# Tuning a minibinder against a Planctomycetota OB domain

The target was an OB domain-containing protein from a Planctomycetota bacterium.

Target sequence: MPNNSKTYISELKDNVGQEVTLCGWLYQSRASGKIQFLIIRDGTGLCQCILEKGKVSNELFEQLKHLGQESSLAVTGTIRADERSVGGFELAVTNAKIISPATDYPIQIDERYFRLDHPEFC

Starting minibinder: SVEIRIDIFTHFLSDKQYSKFLNFFNNEGGKFYARVRELQALEYKDEDEYDDKFFEYIKEIANQ

Computed backbone of the complex, before any changes:
Amino acid sequence: MPNNSKTYISELKDNVGQEVTLCGWLYQSRASGKIQFLIIRDGTGLCQCILEKGKVSNELFEQLKHLGQESSLAVTGTIRADERSVGGFELAVTNAKIISPATDYPIQIDERYFRLDHPEFC
Amino acid sequence: SVEIRIDIFTHFLSDKQYSKFLNFFNNEGGKFYARVRELQALEYKDEDEYDDKFFEYIKEIANQ
């Protein structure tokens, strides 16, 4: 963790085959029952991250499936060059941490993530 | 959602397989969607089973 600080998406060309951690915001996601594609942005680019059921805990898989656009998270996994992926690189996810969920639904968690209210002004 | 599954599952094709899939999809799109409707009408245990059948069809096209 201290020696594996955040890697910027613009640096991925130097990290092919290595495990890195990206930190940023969920730009877009899509899912089937066993596979999720998360596109992360960090201000230097976009990176597609692939999440396969069974390669992370079931709890994490389900949490990420319901994660709202613009939530912040850290994603750890191995980098692969991939011409068909946005930005030319792809991360095969082995772990992730949700830093700040962006959601319109109130979520009861003991952590401070629920303090990011939408001012819906009903 | 069919388009989302196309996007997801074609990701796992080799470059050669992907080219064959795209050629079929662009020239025989009507047949593709007709077959997908047939798959959607079948009975499945869960979404994972449907996804498996969908991917089988994608691979069948890509390996022709």

All structures here were computed, and every verdict on binding came from judging those predicted interfaces, not from measurement.

## Helices beside the target's loops

The first mutant combined I8→E, L13→H, Y18→F and D48→N in the binder. I8, on helix 1, had nestled among the target's R30, A31, S32, I35 and F37. L13 had hydrogen-bonded to the backbone of, or through its own backbone to, the target's R84, which Y18 also leaned on. D48, on helix 4, had touched the target's K34 and formed a salt bridge with its K53.

The mutant came out behind the starting design in the prediction, and could not be placed on the target with confidence. Putting a charge on a greasy patch and erasing a salt bridge were both plausible costs, though neither was tested separately.

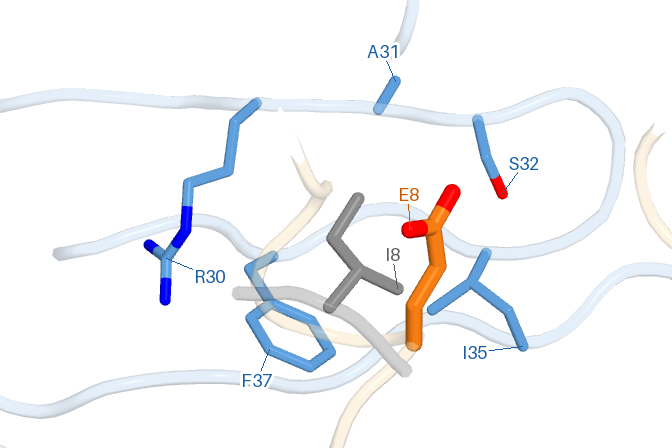
I8→E near the target's R30, A31, S32, I35 and F37, overlaid on the earlier pose, with the old side chain gray, the new one orange and target residues blue. In every panel, a dashed line is a polar contact in that particular model; a bond that most other predictions lack is treated as absent in the text.

Next came E47→Q alone, on helix 4, where the glutamate had rested against the target's G33. Predicted affinity fell, and the model settled on no reliable pose. Glutamine keeps the shape of glutamate without its charge, so attraction to nearby target lysines may have mattered here. The G33 contact alone did not explain the result.

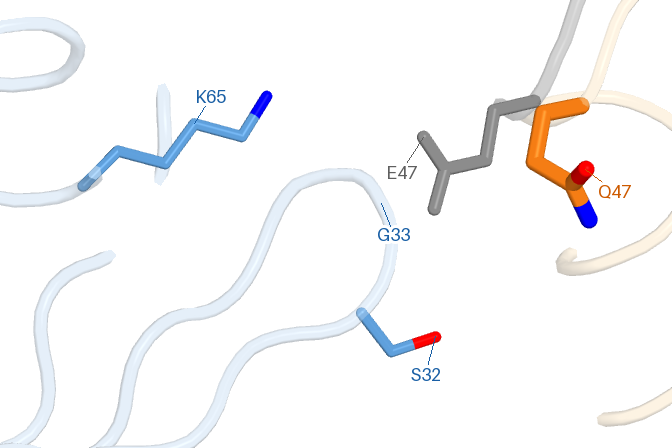
E47→Q, with the target's S32, G33 and K65.

N23→S changed a helix 2 residue that had no consistent contact with the target. The mutant scored about level with the starting design, which remained the current lead. Its placement was uncertain, so it revealed little beyond offering no reason to prefer serine.

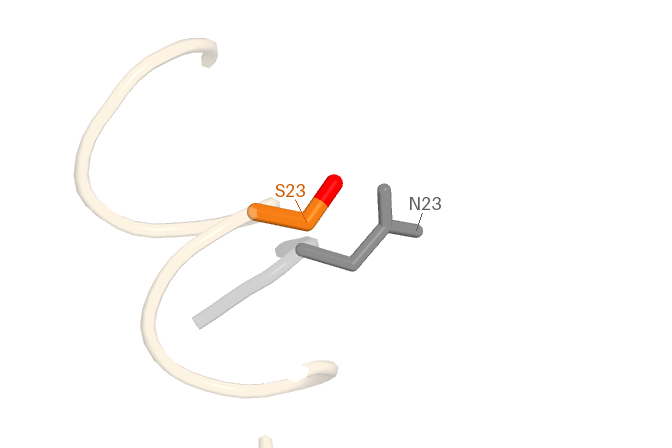
N23→S, with no target residue near enough to be drawn.

## Around the target's R30 and G33

The following mutant paired D7→E with Y18→R. The binder's D7 had lain against the target's R30 in a salt bridge, while Y18, on helix 2, had rested on the target's R84. Predicted affinity rose, and this became the current lead.

E7 kept both the packing and the salt bridge, perhaps reaching the arginine more comfortably with its extra carbon. R18 lay against the target's R84 despite their shared positive charge, as arginines can when their flat ends stack. Elsewhere, the binder's D48 gained packing on the target's K53, while T10, L13 and D15 lost their polar links to the target's R84. Those links were evidently dispensable, but which replacement supplied the gain was unclear.

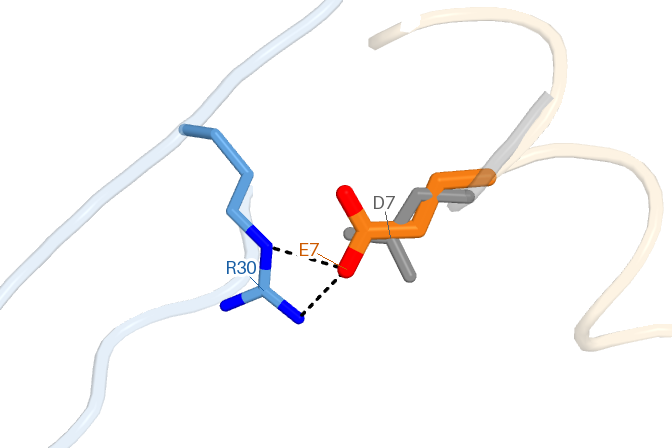
D7→E, with the target's R30.

E47→Q was then tried on the new lead. Here the binder's E47 had touched the target's G33, hydrogen-bonded to its backbone and formed a salt bridge with the target's K65. The mutant scored below the current lead and had no trustworthy pose. A neutral amide cannot make that salt bridge, which this design may have relied on to hold helix 4 in place.

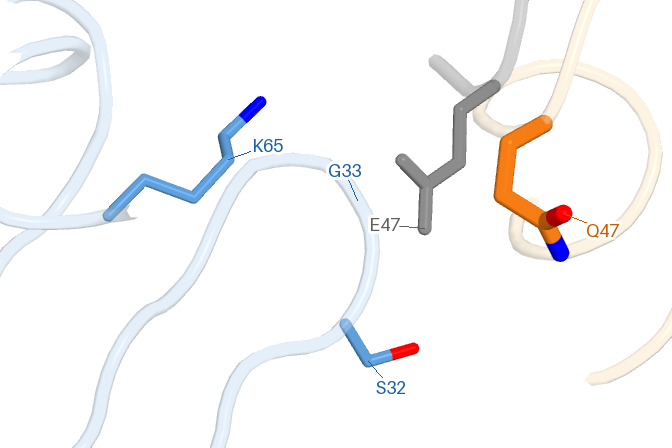
E47→Q, shown beside the target's S32, G33 and K65.

Another mutant carried R5→Q, E7→F, F9→I and R18→I. On helix 1, R5 had only grazed the target's S32 and G33, E7 had paired with the target's R30, and F9 had lain on its I35. R18 had rested against the target's R84.

This was expected to be a much weaker binder, and its position on the target was unresolved. Phenylalanine could not supply the charge that had paired with the target's R30, but any of the other replacements could have shared the blame.

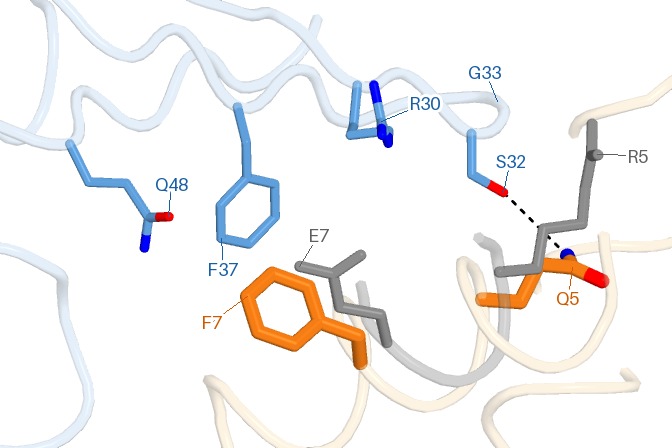
E7→F and R5→Q, with the target's R30, S32, G33, F37 and Q48.

I8→V trimmed a single carbon from the binder side chain that had sat against the target's A31, I35 and F37. Predicted affinity fell sharply, and no dependable pose emerged. Valine is hydrophobic and branched like isoleucine, so the likely problem was reach: the shorter side chain may have left a gap in a closely fitted patch.

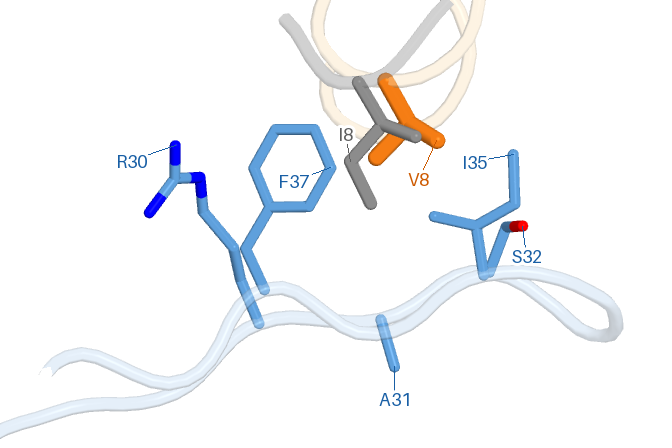
I8→V, with the target's R30, A31, S32, I35 and F37.

## The lysine edge and the hydrophobic patch

D48→E lengthened an acid on helix 4 that had touched the target's K34 and K53 and formed a salt bridge with the latter. The mutant came out ahead in the prediction and took over as the current lead. E48 kept the salt bridge and the contact with the target's K34, though it no longer packed on K53. Extra reach may have eased the charge pairing, but the contacts showed no obvious source for the gain.

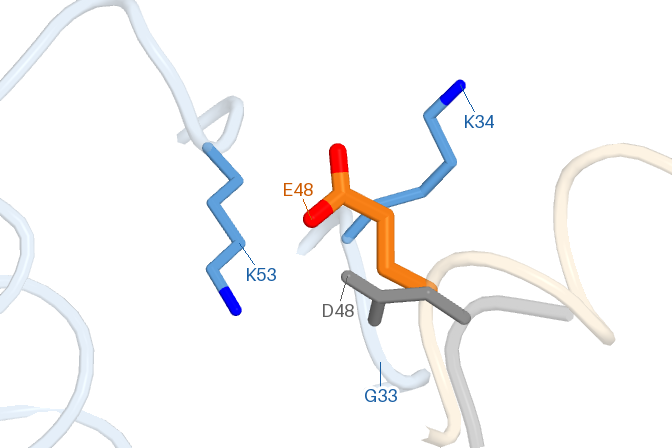
D48→E, with the target's G33, K34 and K53.

With E48 in place, E47→Q was tested again. The binder's E47 had still been touching the target's G33 and pairing with its K65. This mutant scored far below the current lead, without a convincing placement. The acid next door apparently could not make up for the missing charge in this setting.

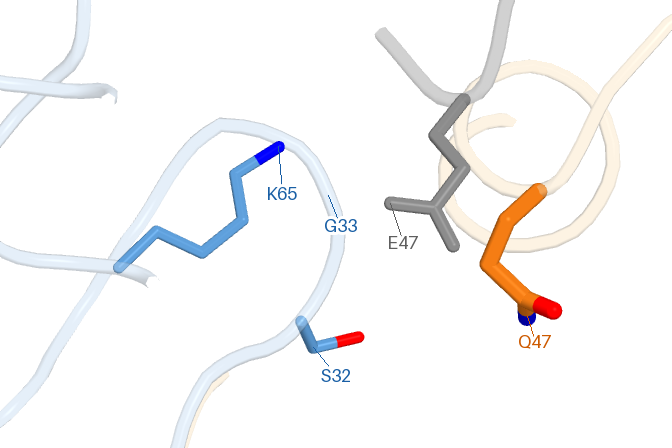
E47→Q, drawn with the target's S32, G33 and K65.

F12→R replaced a helix 1 ring that had covered the target's I35, F37 and I50. Predicted affinity fell, so the current lead stayed.

R12 formed salt bridges with the target's E52 and E90, but it also approached the like-charged R80 and gave up the hydrophobic contacts. The binder's H11, L13 and D15 meanwhile picked up interactions with the target's R84. The likely lesson was that new polar contacts, which must compete with water, did not repay the loss of a ring on a greasy surface.

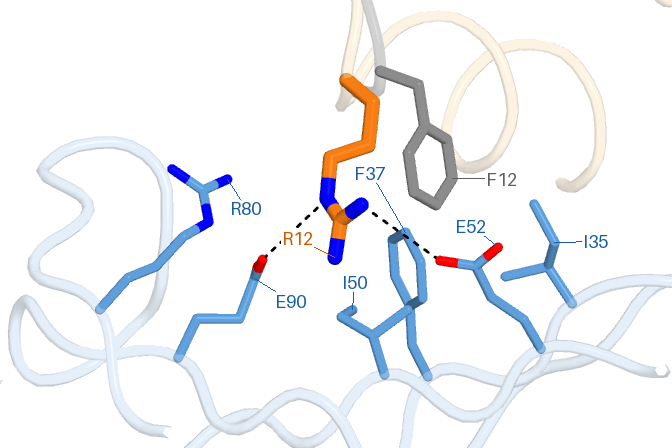
F12→R, with the target's I35, F37, I50, E52, R80 and E90.

The next mutant brought together R18→H, E47→Q, E48→K and D52→S. R18 had leaned on the target's R84. On helix 4, the binder's E47, E48 and D52 had formed salt bridges with the target's K65, K53 and K34, respectively.

It came out far behind in the prediction, and the model could not dock it reliably. Stripping those acids and adding a lysine probably turned attraction along this edge into repulsion, although the individual effects could not be separated.

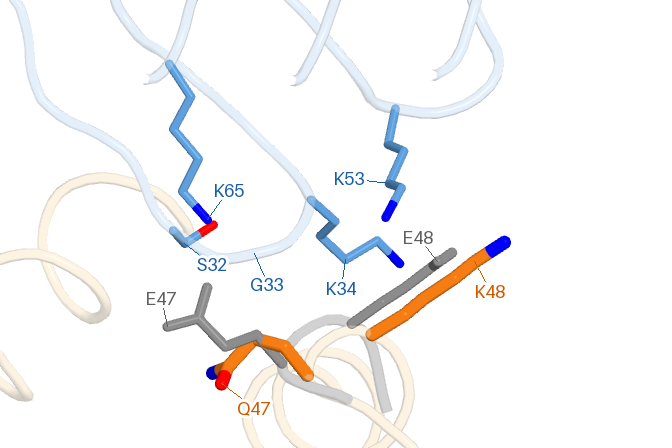
E47→Q and E48→K overlaid on the earlier pose, with the target's S32, G33, K34, K53 and K65.

E47→L and E48→R were then tried together. The binder's E47 had contacted the target's G33 and K65, and E48 its K34 and K53. A much weaker binder was expected, again with an uncertain pose. Leucine offered the lysines no charge partner and arginine offered the same charge as theirs, so the pair probably suited this positive surface poorly.

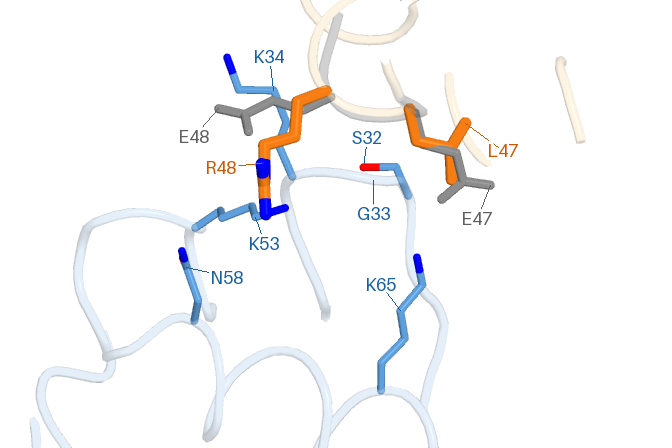
E48→R and E47→L overlaid on the earlier pose, with the target's S32, G33, K34, K53, N58 and K65.

Leucine went into both positions in I8→L with E48→L. I8 had fitted against the target's A31, I35 and F37, while E48 had touched the target's K34 and paired with its K53. The mutant scored far below the current lead and lacked a well-defined pose. Leucine matches isoleucine in size but branches at a different carbon, which may have spoiled the fit. Losing the acid was an equally plausible cause.

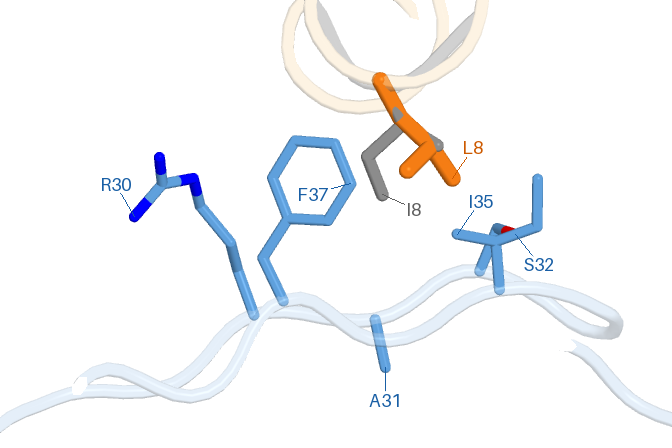
I8→L overlaid on the earlier pose, with the target's R30, A31, S32, I35 and F37.

## Helix 1 along the target's strands

E7→Y and H11→Y introduced tyrosines a helical turn apart. E7 had formed the salt bridge with the target's R30. H11 had rested on the target's F37, with a hydrogen bond to its E90 and a backbone hydrogen bond involving its R84.

Predicted affinity fell steeply, and no credible pose remained. Tyrosine lacks glutamate's charge and is longer than histidine, so a lost ion pair, crowding or both may have been responsible.

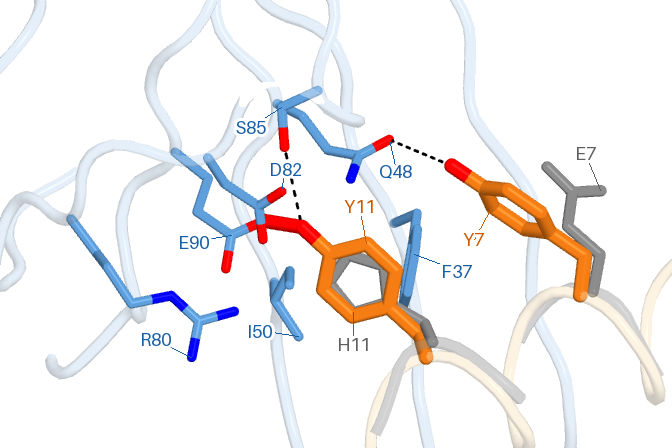
H11→Y and E7→Y, with the target's F37, Q48, I50, R80, D82, S85 and E90.

R5→Y changed a residue near the start of helix 1 that had lain against the target's S32. The mutant came out far ahead in the prediction and became the current lead.

Y5 kept that contact and added a hydrogen bond to the backbone of the target's G33. The binder's F9 also gained packing on the target's S32, and E48 on its K53. A rigid ring with a polar tip probably fitted this loop better than a flexible arginine did. Removing a positive charge near a lysine-rich surface may have helped too.

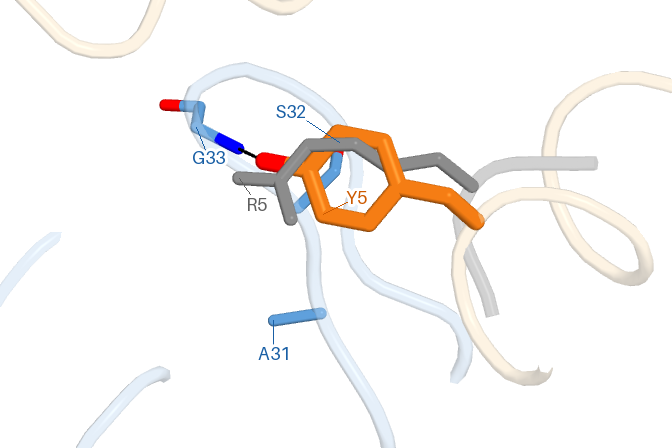
R5→Y, with the target's A31, S32 and G33.

E7→N was combined with R18→A. The binder's E7 had paired with the target's R30, and R18 had lain alongside the target's R84. The result was expected to be a far weaker binder, and its placement was doubtful. Both replacements were shorter and uncharged, so each may have fallen away from its arginine partner.

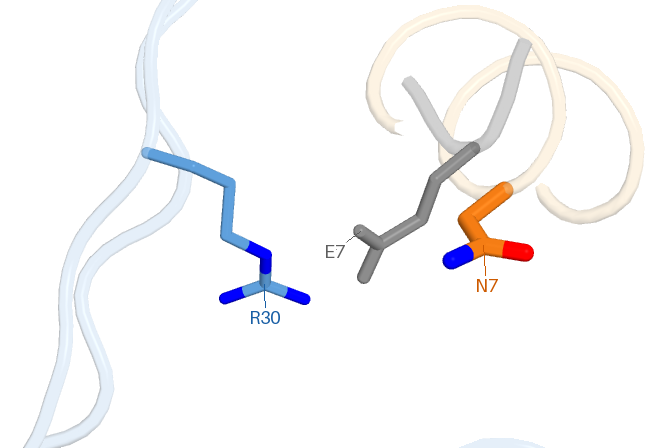
E7→N overlaid on the earlier pose, with the target's R30.

Another pairing was F12→T with R18→E. F12 had covered the target's I35 and F37, while R18 had sat close to the like-charged R84 of the target. This mutant scored far below the current lead.

E18 did form a salt bridge with the target's R84, but T12 made no lasting contact. The binder's Y5 lost its hydrogen bond to the target's G33, and H11 lost one to the target's R80 while gaining packing on its E90. Threonine was probably too small for the patch, though a cost from E18 could not be excluded.

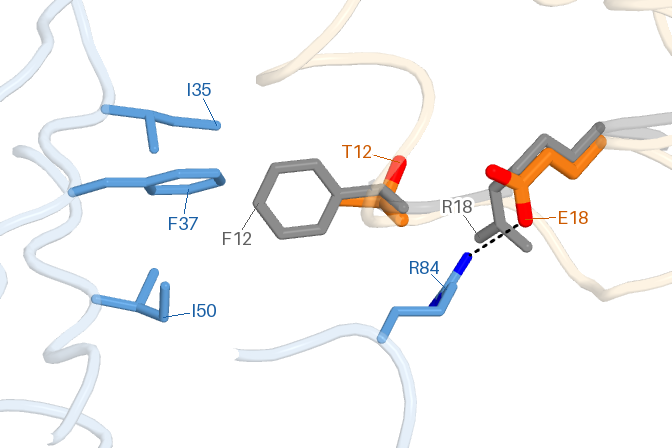
F12→T and R18→E, with the target's I35, F37, I50 and R84.

The next mutant combined F12→Y, L22→M, E47→Q and E48→D. F12 had lain on the target's I35 and F37, and L22, on helix 2, had made no regular contact. E47 had touched the target's G33 and paired with its K65, and E48 had packed and paired with the target's K53. Predicted affinity rose, making this the current lead.

Y12 kept a ring on the target's I35 and reached the target's E52, packing against it and forming a hydrogen bond. M22 stayed clear of the interface. Q47 still touched the target's G33 but lost the salt bridge, while the restored D48 paired with the target's K53 and packed on both it and K34.

Tyrosine's blend of ring and hydroxyl was an appealing explanation, but no mutant isolated it. Q47, unfavorable each time it was tried alone, was at least tolerated here, perhaps because Y5 and Y12 gave helix 1 a firmer hold.

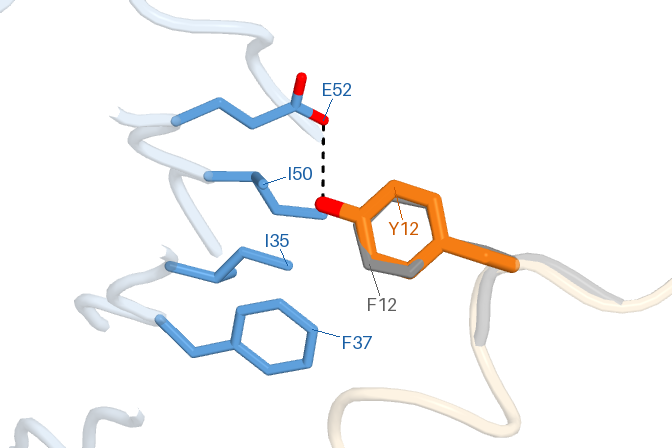
F12→Y, with the old binder overlaid on the new pose beside the target's I35, F37, I50 and E52.

## The whole interface

That mutant was the best overall, scoring far above the starting design with a confidently predicted interface. It carried R5→Y, D7→E, F12→Y, Y18→R, L22→M and E47→Q, with position 48 back at its original aspartate.

Final minibinder: SVEIYIEIFTHYLSDKQRSKFMNFFNNEGGKFYARVRELQALEYKDQDEYDDKFFEYIKEIANQ

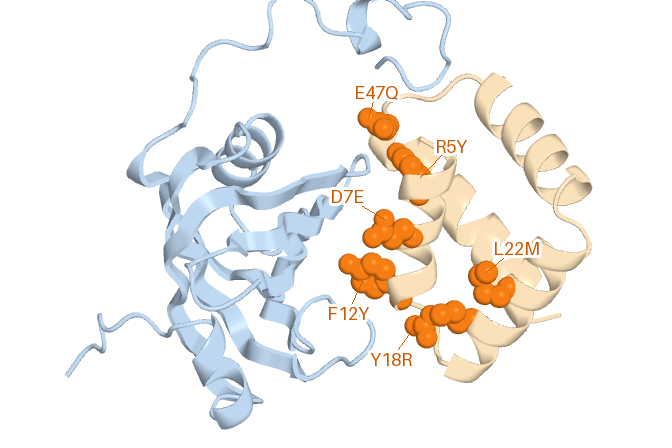
The final complex, with the target pale blue, the binder pale orange and side chains that differ from the start as orange spheres.

The predictions favored a helix 1 fitted closely to the target's A31, I35 and F37 patch. That meant isoleucine at binder position 8, where even valine was costly, and an aromatic ring at 12 in preference to arginine or threonine. Tyrosine at 5, bonded to the target's G33 backbone, gave the largest predicted gain from a single replacement. The leads also kept an acid at 7 for the target's R30 and histidine at 11, which ended up hydrogen-bonded to the target's R80 and E90. Arginine at 18 was accepted beside the target's R84, though never tested alone.

On helix 4, the predictions favored acids facing the target's lysines: aspartate or glutamate at 48 for K53, and aspartate at 52 for K34. The binder's D51, never varied, hydrogen-bonded to the target's S32–K34 loop. Glutamate was the safer choice at 47, since glutamine was tolerated in only one combination. The changes to avoid, according to these models, were positive or greasy side chains in place of the helix 4 acids, and any trade of close hydrophobic packing for extra salt bridges.